The binder in this design series covers a patch of strands and flanking loops on a DUF2750 domain-containing protein from Pseudomonadota. The patch combines aromatic and other hydrophobic side chains with glycines, amides and acidic groups. The binder is a 69-residue minibinder that presents an N-terminal loop, two strands and a helix to this surface.

Target sequence: MIVNQKQLEAVFALPERKKFEYFIKKVADQEQAWGLYCEGWAMAGTNDGRQVLLLWPAREFAEVCRSAQWERFEPRSISVYDLINNVIPVIKTEGNLIGVLYGPDGRGVIPAFSDFEAALDYELGKF

Starting binder: RLTPVHIINRGGRYLLSFPPSYTEAEQRAIAERFVDNLVARLGAPPRERDRVYRIYRDEDGDLVIERVQ

This is the structural model for those sequences.
């Protein structure tokens, strides 16, 4: 039996490729991704000043990442179809990025958009 | 490595929160790069950036980037 806390720790400890694969499979299976929301989506930044939309594969992953600066944010889902059709295109046009499975240690994945879109399309095509 | 940025985009206002290890100079430099990217996206000349956005600290100590107009 997998305890929710143990699963969170194991997934956040995965190497980047495995984090990306886990995220894609869960998002495609549940047909939704999760962000942190409070009058707008929680974003991280890069040192070169680009914004990074932070996404998680389930509510519980987003919940443990409510740090002090995002304490008033709450988990909110984005349908996988809204992500593909509306969210990704806007982020691309703005010259910004998407980060997946960033943990409390500040580690996660910034996939190339072509890889992200191709992986989602592939996994969604299985259903 | 990501810099945590708390973003509320209402009328061009951006709130930046940094890890405690970032010095004030590092935080300012990153905020200036955010402004540079925002100004470039508007097509405004770089020398006019201070007329488009300003950077200040709010009462919680966070850096804020806000549209002037």
């Amino acid at each position: 039996m997998i305890v929710n806390q143990k699963q969170l720790e194991a997934v956040f400890a995965l190497p980047e490729r495995k984090k990306f694969e886990y995220f894609i499979k869960k998002v495609a299976d549940q047909e939704q991704a999760w962000g942190l929301y409070c009058e707008g989506w929680a974003m991280a930044g890069t040192n070169d000043g680009r914004q990074v939309l932070l996404l998680w594969p389930a509510r519980e992953f987003a919940e443990v990442c409510r740090s002090a600066q995002w304490e008033r944010f709450e988990p909110r889902s984005i349908s996988v179809y809204d992500l593909i059709n509306n969210v990704i295109p806007v982020i691309k046009t703005e010259g910004n990025l998407i980060g997946v499975l960033y943990g409390p240690d500040g580690r996660g994945v910034i996939p190339a958009f072509s890889d992200f879109e191709a992986a989602l399309d592939y996994e969604l095509g299985k259903f | 490595r990501l810099t945590p940025v708390h973003i509320i985009n209402r009328g061009g206002r951006y709130l930046l929160s940094f890890p405690p290890s970032y010095t004030e100079a590092e935080q300012r430099a990153i905020a200036e790069r955010f402004v540079d990217n925002l100004v470039a996206r508007l097509g405004a000349p770089p020398r006019e950036r201070d007329r488009v956005y300003r950077i200040y600290r709010d009462e919680d100590g966070d850096l804020v980037i806000e549209r002037v107009q």

All structures and binding effects described here are computed, and none is measured. Each variant is built on and compared with the best design so far, called the incumbent. Changes are always to the binder, and target residues are identified as such.

What do Y14F in the second strand and R33E in the helix do?

Prediction: The variant ranks lower, and its placement on the target is uncertain. R33 hydrogen-bonds to the backbone of target N47 and lies against target D48. Glutamate cannot donate that bond and may repel D48, though Y14F, near target Q51, could also contribute.

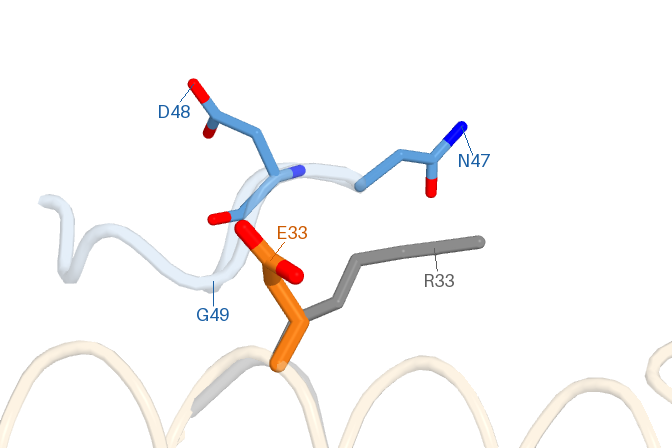
R33E is overlaid on the earlier pose near target N47, D48 and G49, with the old side chain gray, the new one orange and target residues blue. In every panel, a dashed line is a polar contact in that particular model; the text counts only contacts that most of the models share.

How does the binder fare with V5N, R10Y and I30K, spread over loop, strand and helix?

Prediction: Predicted binding is weaker, with no reliable pose. The original residues only graze the target, V5 around G45, R10 at E39 and I30 around N47, so their contacts do not explain the result.

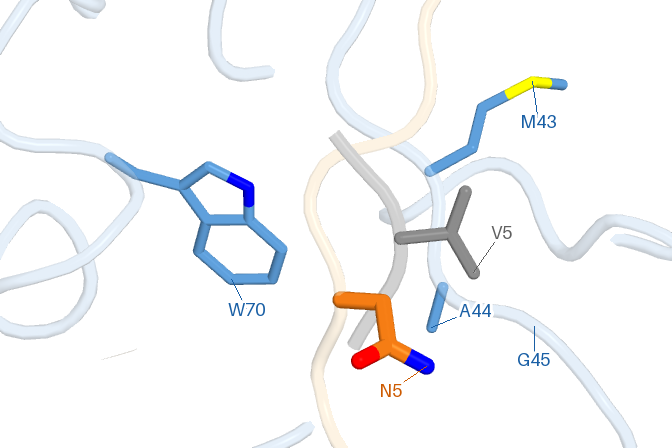
V5N is shown with target M43, A44, G45 and W70.

What about V5R and Y22M in loops, with I7M in the first strand?

Prediction: These changes are expected to hurt, and the pose is unresolved. I7 rests against target M43 and Q51, while V5 and Y22 make only glancing contact. Flexible methionine may fill the isoleucine's place less well, but no change is isolated.

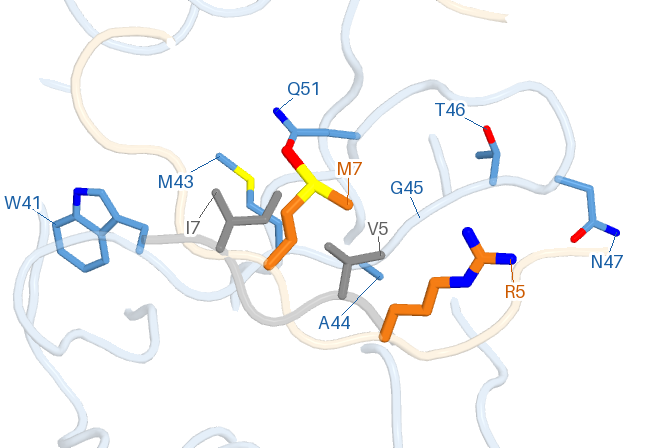
V5R and I7M appear beside target M43, G45, N47 and Q51.

What happens with leucine at three positions, I8L, R10L and R33L?

Prediction: The trio ranks lower and finds no dependable placement. I8 and R10 merely brush target E39. A likelier cause is R33L, since leucine offers neither a hydrogen bond to target N47 nor a positive charge beside D48.

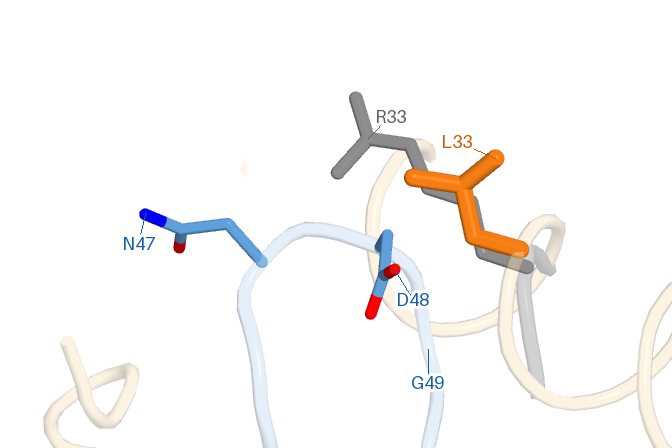
R33L is shown with target N47, D48 and G49.

How do R1N at the N-terminus and F34N in the helix affect binding?

Prediction: They are predicted to diminish it, leaving the pose in doubt. R1 has no steady contact, but F34 covers target G45, G49, R50 and Q51. Glycines leave backbone exposed, and a broad ring probably covers it better than small, polar asparagine.

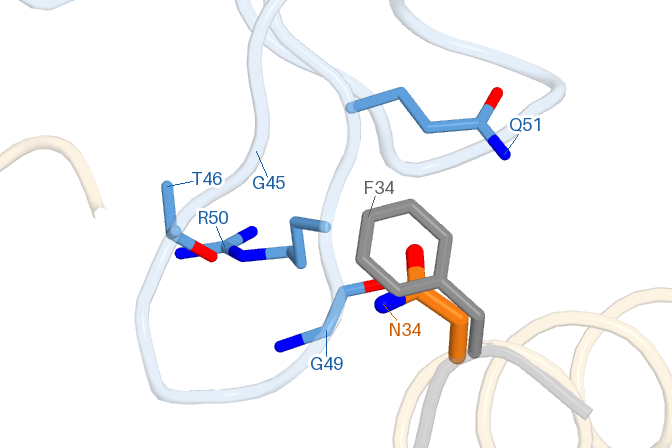
F34N is shown among target G45, G49, R50 and Q51.

What follows from V5Y in the N-terminal loop and I30S in the helix?

Prediction: The ranking is about unchanged, and the starting design remains the incumbent. Y5 pairs its backbone with target G45 and hydrogen-bonds to the backbone of T46, while binder H6 bonds to target Q69. However, binder T3 loses its own G45 bond, L2 leaves target A44 and V52, and S30 has no steady contact. Gains and losses appear to cancel.

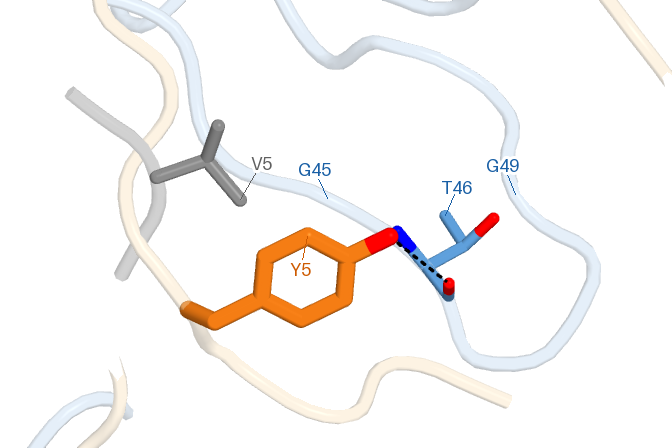
V5Y is shown near target G45, T46 and G49, with the old binder overlaid on the new pose.

What is the effect of P4L in the N-terminal loop and R41Q in the helix?

Prediction: The variant ranks higher and becomes the incumbent. Where proline hardly reached the target, L4 settles against its A44, V52 and Y102, taking over the first two from binder L2. Binder I8 also gains contact with target W70. Q41 keeps arginine's hydrogen bond to the backbone of target E94, so the new hydrophobic contacts are the likelier, though untested, source of the gain.

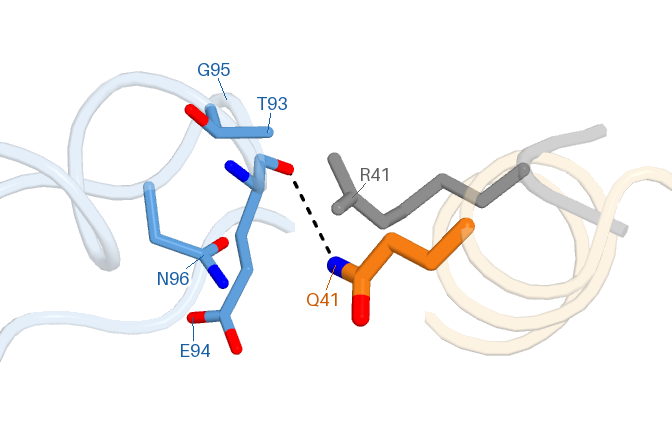
R41Q is shown with target T93, E94, G95 and N96.

How does this incumbent respond to I7V, I30T and N37W?

Prediction: Predicted binding is much weaker, and no clear pose emerges. I7 pairs its backbone with target M43, I30 leans on target N47, and N37 hydrogen-bonds to the backbone of target D48 and G49. The first two changes shrink hydrophobic side chains, while tryptophan may be too bulky to replace the amide.

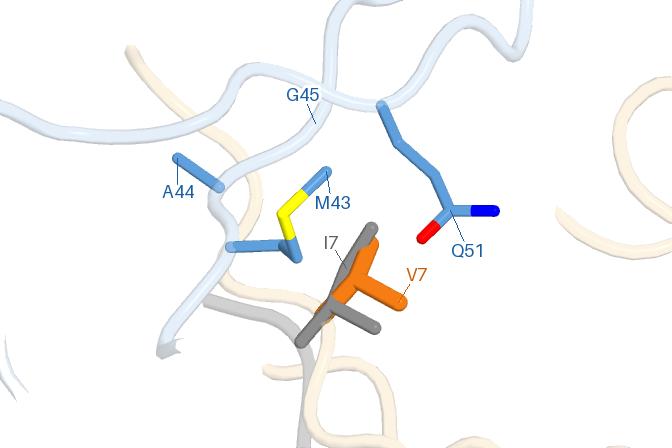
I7V is overlaid on the earlier pose beside target M43, A44, G45 and Q51.

What if only the helix changes, through I30T and N37F?

Prediction: This too ranks far lower, with an uncertain pose. Phenylalanine cannot make the hydrogen bonds from N37 to the target's D48–G49 turn. That is a plausible cause, although I30T is present here as well.

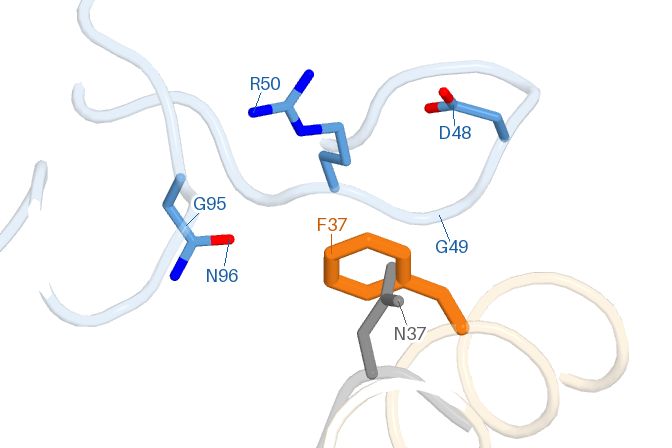
N37F is shown near target D48, G49, R50 and N96.

Where do H6N in the first strand and R33I in the helix leave the design?

Prediction: The pair is expected to hurt. N6 retains histidine's contact with target W70 and adds Q69. I33 still touches target D48 but loses the hydrogen bond to N47, and binder Q41 stops resting against target E94. These losses may outweigh the added contact.

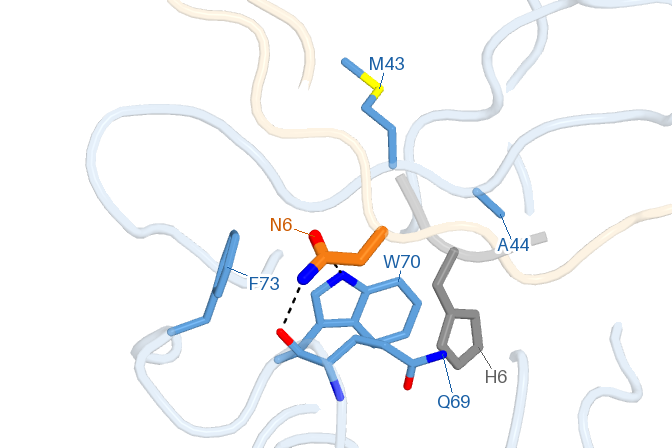
H6N is shown with target M43, Q69, W70 and F73.

What comes of two hydrophobic swaps in the helix, F34L and L38I?

Prediction: They are predicted to diminish binding sharply, and placement becomes unreliable. L38 only skims target Q51, whereas F34 spans target G45 and G49 through Q51. Together with the F34N variant, this suggests that the ring's flat shape matters as well as its hydrophobicity.

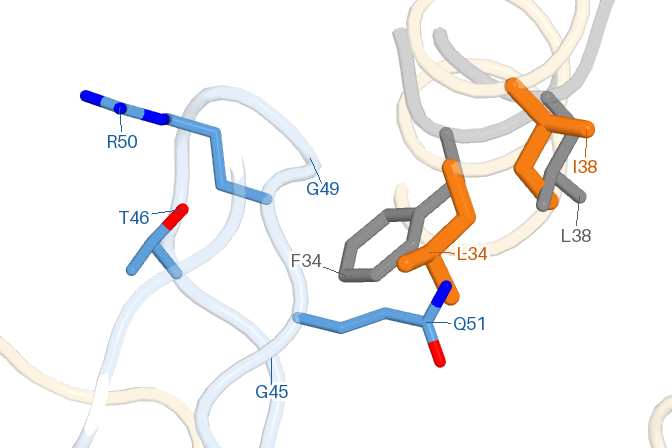
F34L and L38I appear with target G45, G49, R50 and Q51.

How do L4A, I7A and Y22Q compare with the incumbent?

Prediction: The variant ranks far lower and lacks a trustworthy pose. The alanines remove most of the side chains that meet target V52 and Y102 (from L4) and target M43 through G45 (from I7). Y22Q also replaces a hydrogen-bond partner of target N47. Any of these could be responsible.

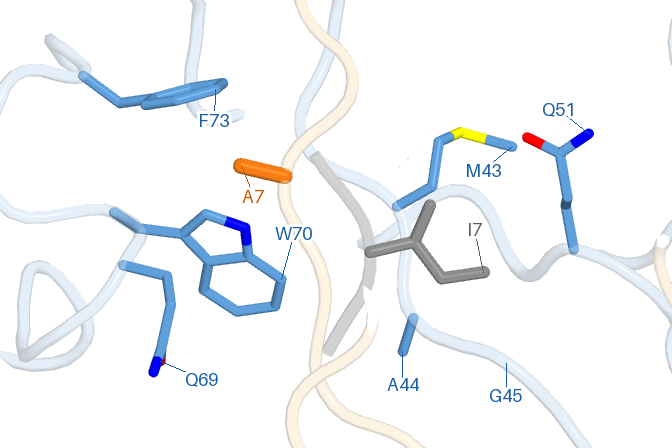
I7A is overlaid on the earlier pose near target M43, A44, G45 and Q51.

What do H6Y in the first strand and N37S in the helix bring?

Prediction: Predicted binding is far weaker, with the pose unsettled. Tyrosine may crowd the site where H6 meets target W70, and serine may be too short to reach the backbone of target D48 and G49.

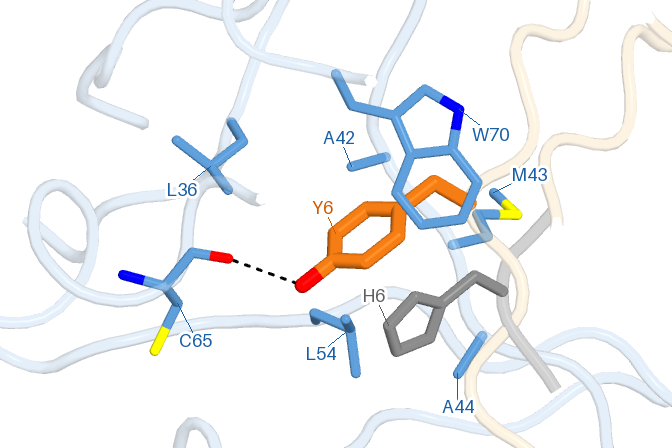
H6Y is shown among target M43, A44, C65 and W70.

What results from T3P, H6Q and I7N, along the N-terminal loop and first strand?

Prediction: The set is predicted to boost binding, and it becomes the incumbent. The contacts do not explain why. P3 and Q6 touch the target only lightly, and N7 gives up the backbone pairing with target M43 to graze F73. Binder V5 loses its bond to target G45, and binder R1 approaches the like-charged target R107.

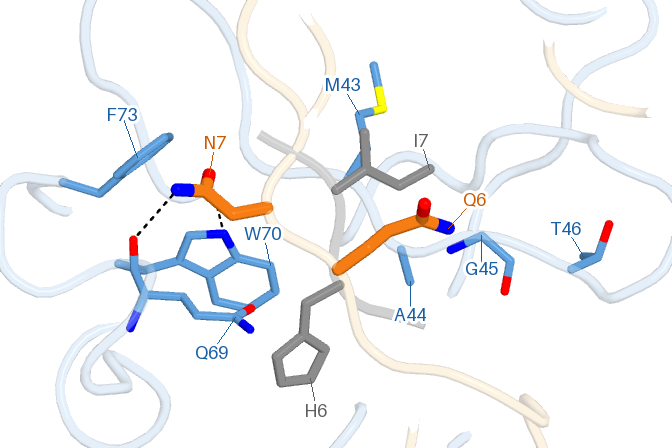
I7N and H6Q appear with target M43, Q69, W70 and F73.

What about N7I and I8V, side by side in the first strand?

Prediction: The variant ranks far higher and takes over as incumbent. The pose shifts, and I7 again pairs its backbone with target M43 while lying against M43, A44, G45 and Q51. V8 meets target F73, where I8 had no steady contact. Binder L2 gains target W70 and P104, binder P3 gains target D105, and the like-charge encounter disappears. Both new residues are β-branched and suit a strand, so they may together align it with the target's.

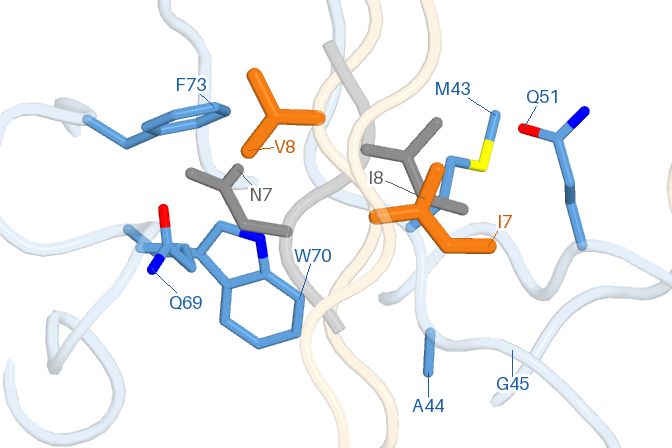
N7I and I8V are shown with target M43, G45, Q51 and F73.

How does the design fare with P3I in the N-terminal loop and R33H in the helix?

Prediction: It ranks much lower. P3 lies against target D105 and G106, whereas I3 turns to target A44, V52, L54 and Y102, and binder L2 and L4 both lose target W70. H33 stays beside target D48 without bonding to N47. The new hydrophobic contacts apparently fail to repay these losses.

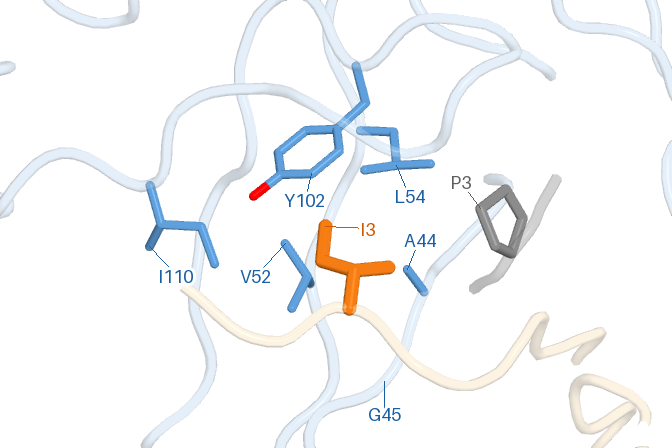
P3I is shown near target A44, V52, L54 and Y102, with the old binder overlaid on the new pose.

What happens when L2V joins R33P and N37E?

Prediction: The combination is expected to hurt badly, and the pose is indeterminate. Valine shortens a side chain that reaches target C65, W70 and P104. Proline removes the bond to target N47 and may distort the helix, while glutamate brings negative charge toward target D48.

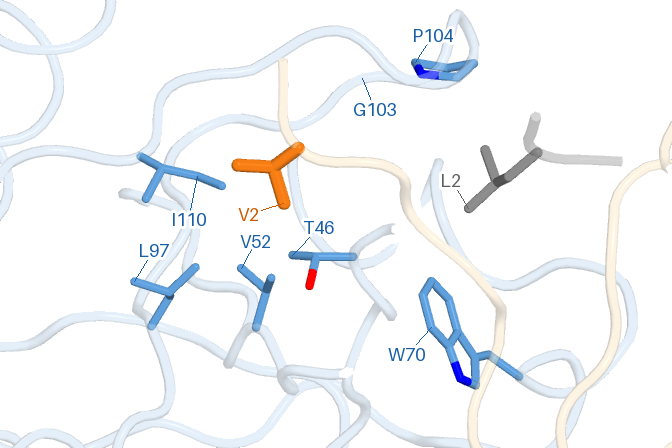
L2V is overlaid on the earlier pose near target W70, G103 and P104.

How do P3L, I7M and L15M, in the loop and both strands, affect the complex?

Prediction: Predicted binding is much weaker. The pose shifts, with M7 meeting target F73 instead of pairing with M43. Like I3 earlier, L3 moves to target A44, V52 and Y102, and binder L2 and L4 lose target W70. M15, like leucine, only brushes target Q69. Altered alignment of the loop and first strand is the probable cost.

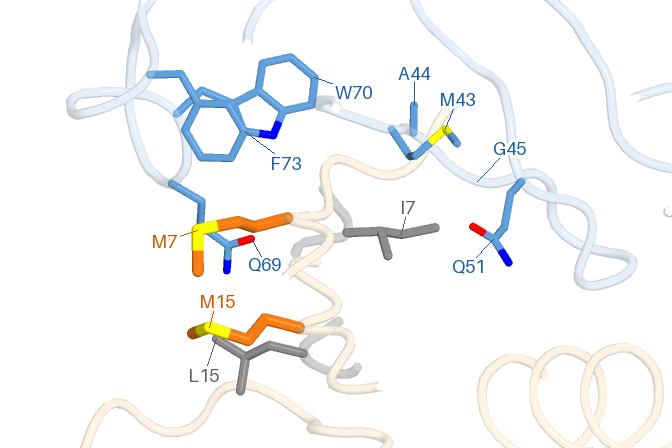
I7M and L15M appear with target M43, Q69, W70 and F73.

What is the outcome of Q6L and I7F in the first strand?

Prediction: The pair ranks far lower. Q6 hydrogen-bonds to the backbone of target S67 and Q69, which a leucine side chain cannot do. In the shifted pose, L6 takes over the pairing with target M43, F7 moves to target F73, and binder L2 loses target W70 and P104. The strand seems to slip by one residue.

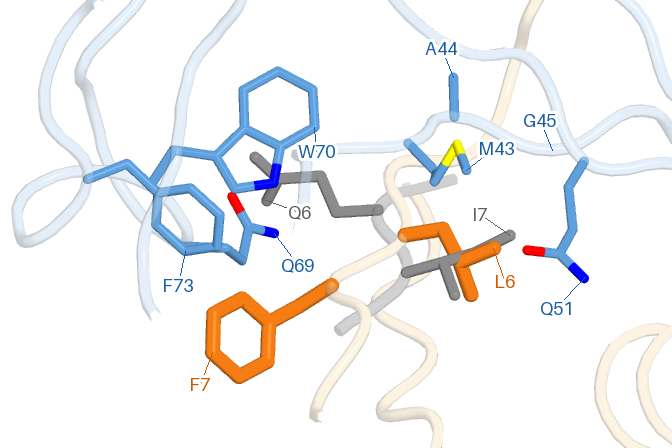
Q6L and I7F are shown with target M43, Q69, W70 and F73.

The best design overall is the incumbent formed by N7I and I8V. It ranks far higher than the start and has a confidently predicted interface. Its net changes are T3P, P4L, H6Q, I8V and R41Q, with I7 restored.

Final binder: RLPLVQIVNRGGRYLLSFPPSYTEAEQRAIAERFVDNLVAQLGAPPRERDRVYRIYRDEDGDLVIERVQ

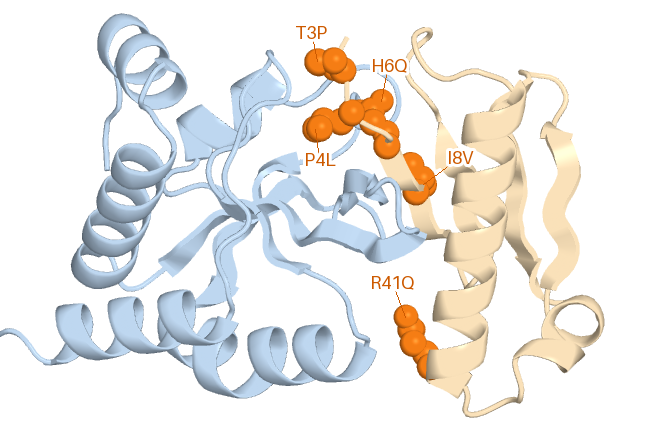
The final complex shows the target in pale blue, the binder in pale orange and side chains that differ from the start as orange spheres.

For this target, the predictions favor a binder strand that pairs with the target's, through the backbones of V5 and I7 at target G45 and M43. The preferred arrangement has isoleucine at position 7, flanked by glutamine for target S67 and Q69 and valine for target F73. In the loop, it has leucines at positions 2 and 4 against target W70, with proline between them. Binder R10 adds a salt bridge to target E39.

On the helix, the predictions favor aromatic F34 over target G49 and Q51, and hydrogen-bond donors R33 and N37 for the backbone of target N47 through G49. Position 41 reaches the backbone of target E94 with either arginine or glutamine.

The predictions argue against replacing binder R33, F34 or N37, bringing acidic groups near target D48, or using larger hydrophobic residues at positions 3 and 7 that may move the loop and strand out of alignment. Every variant combines changes, so these preferences for individual positions remain inferences.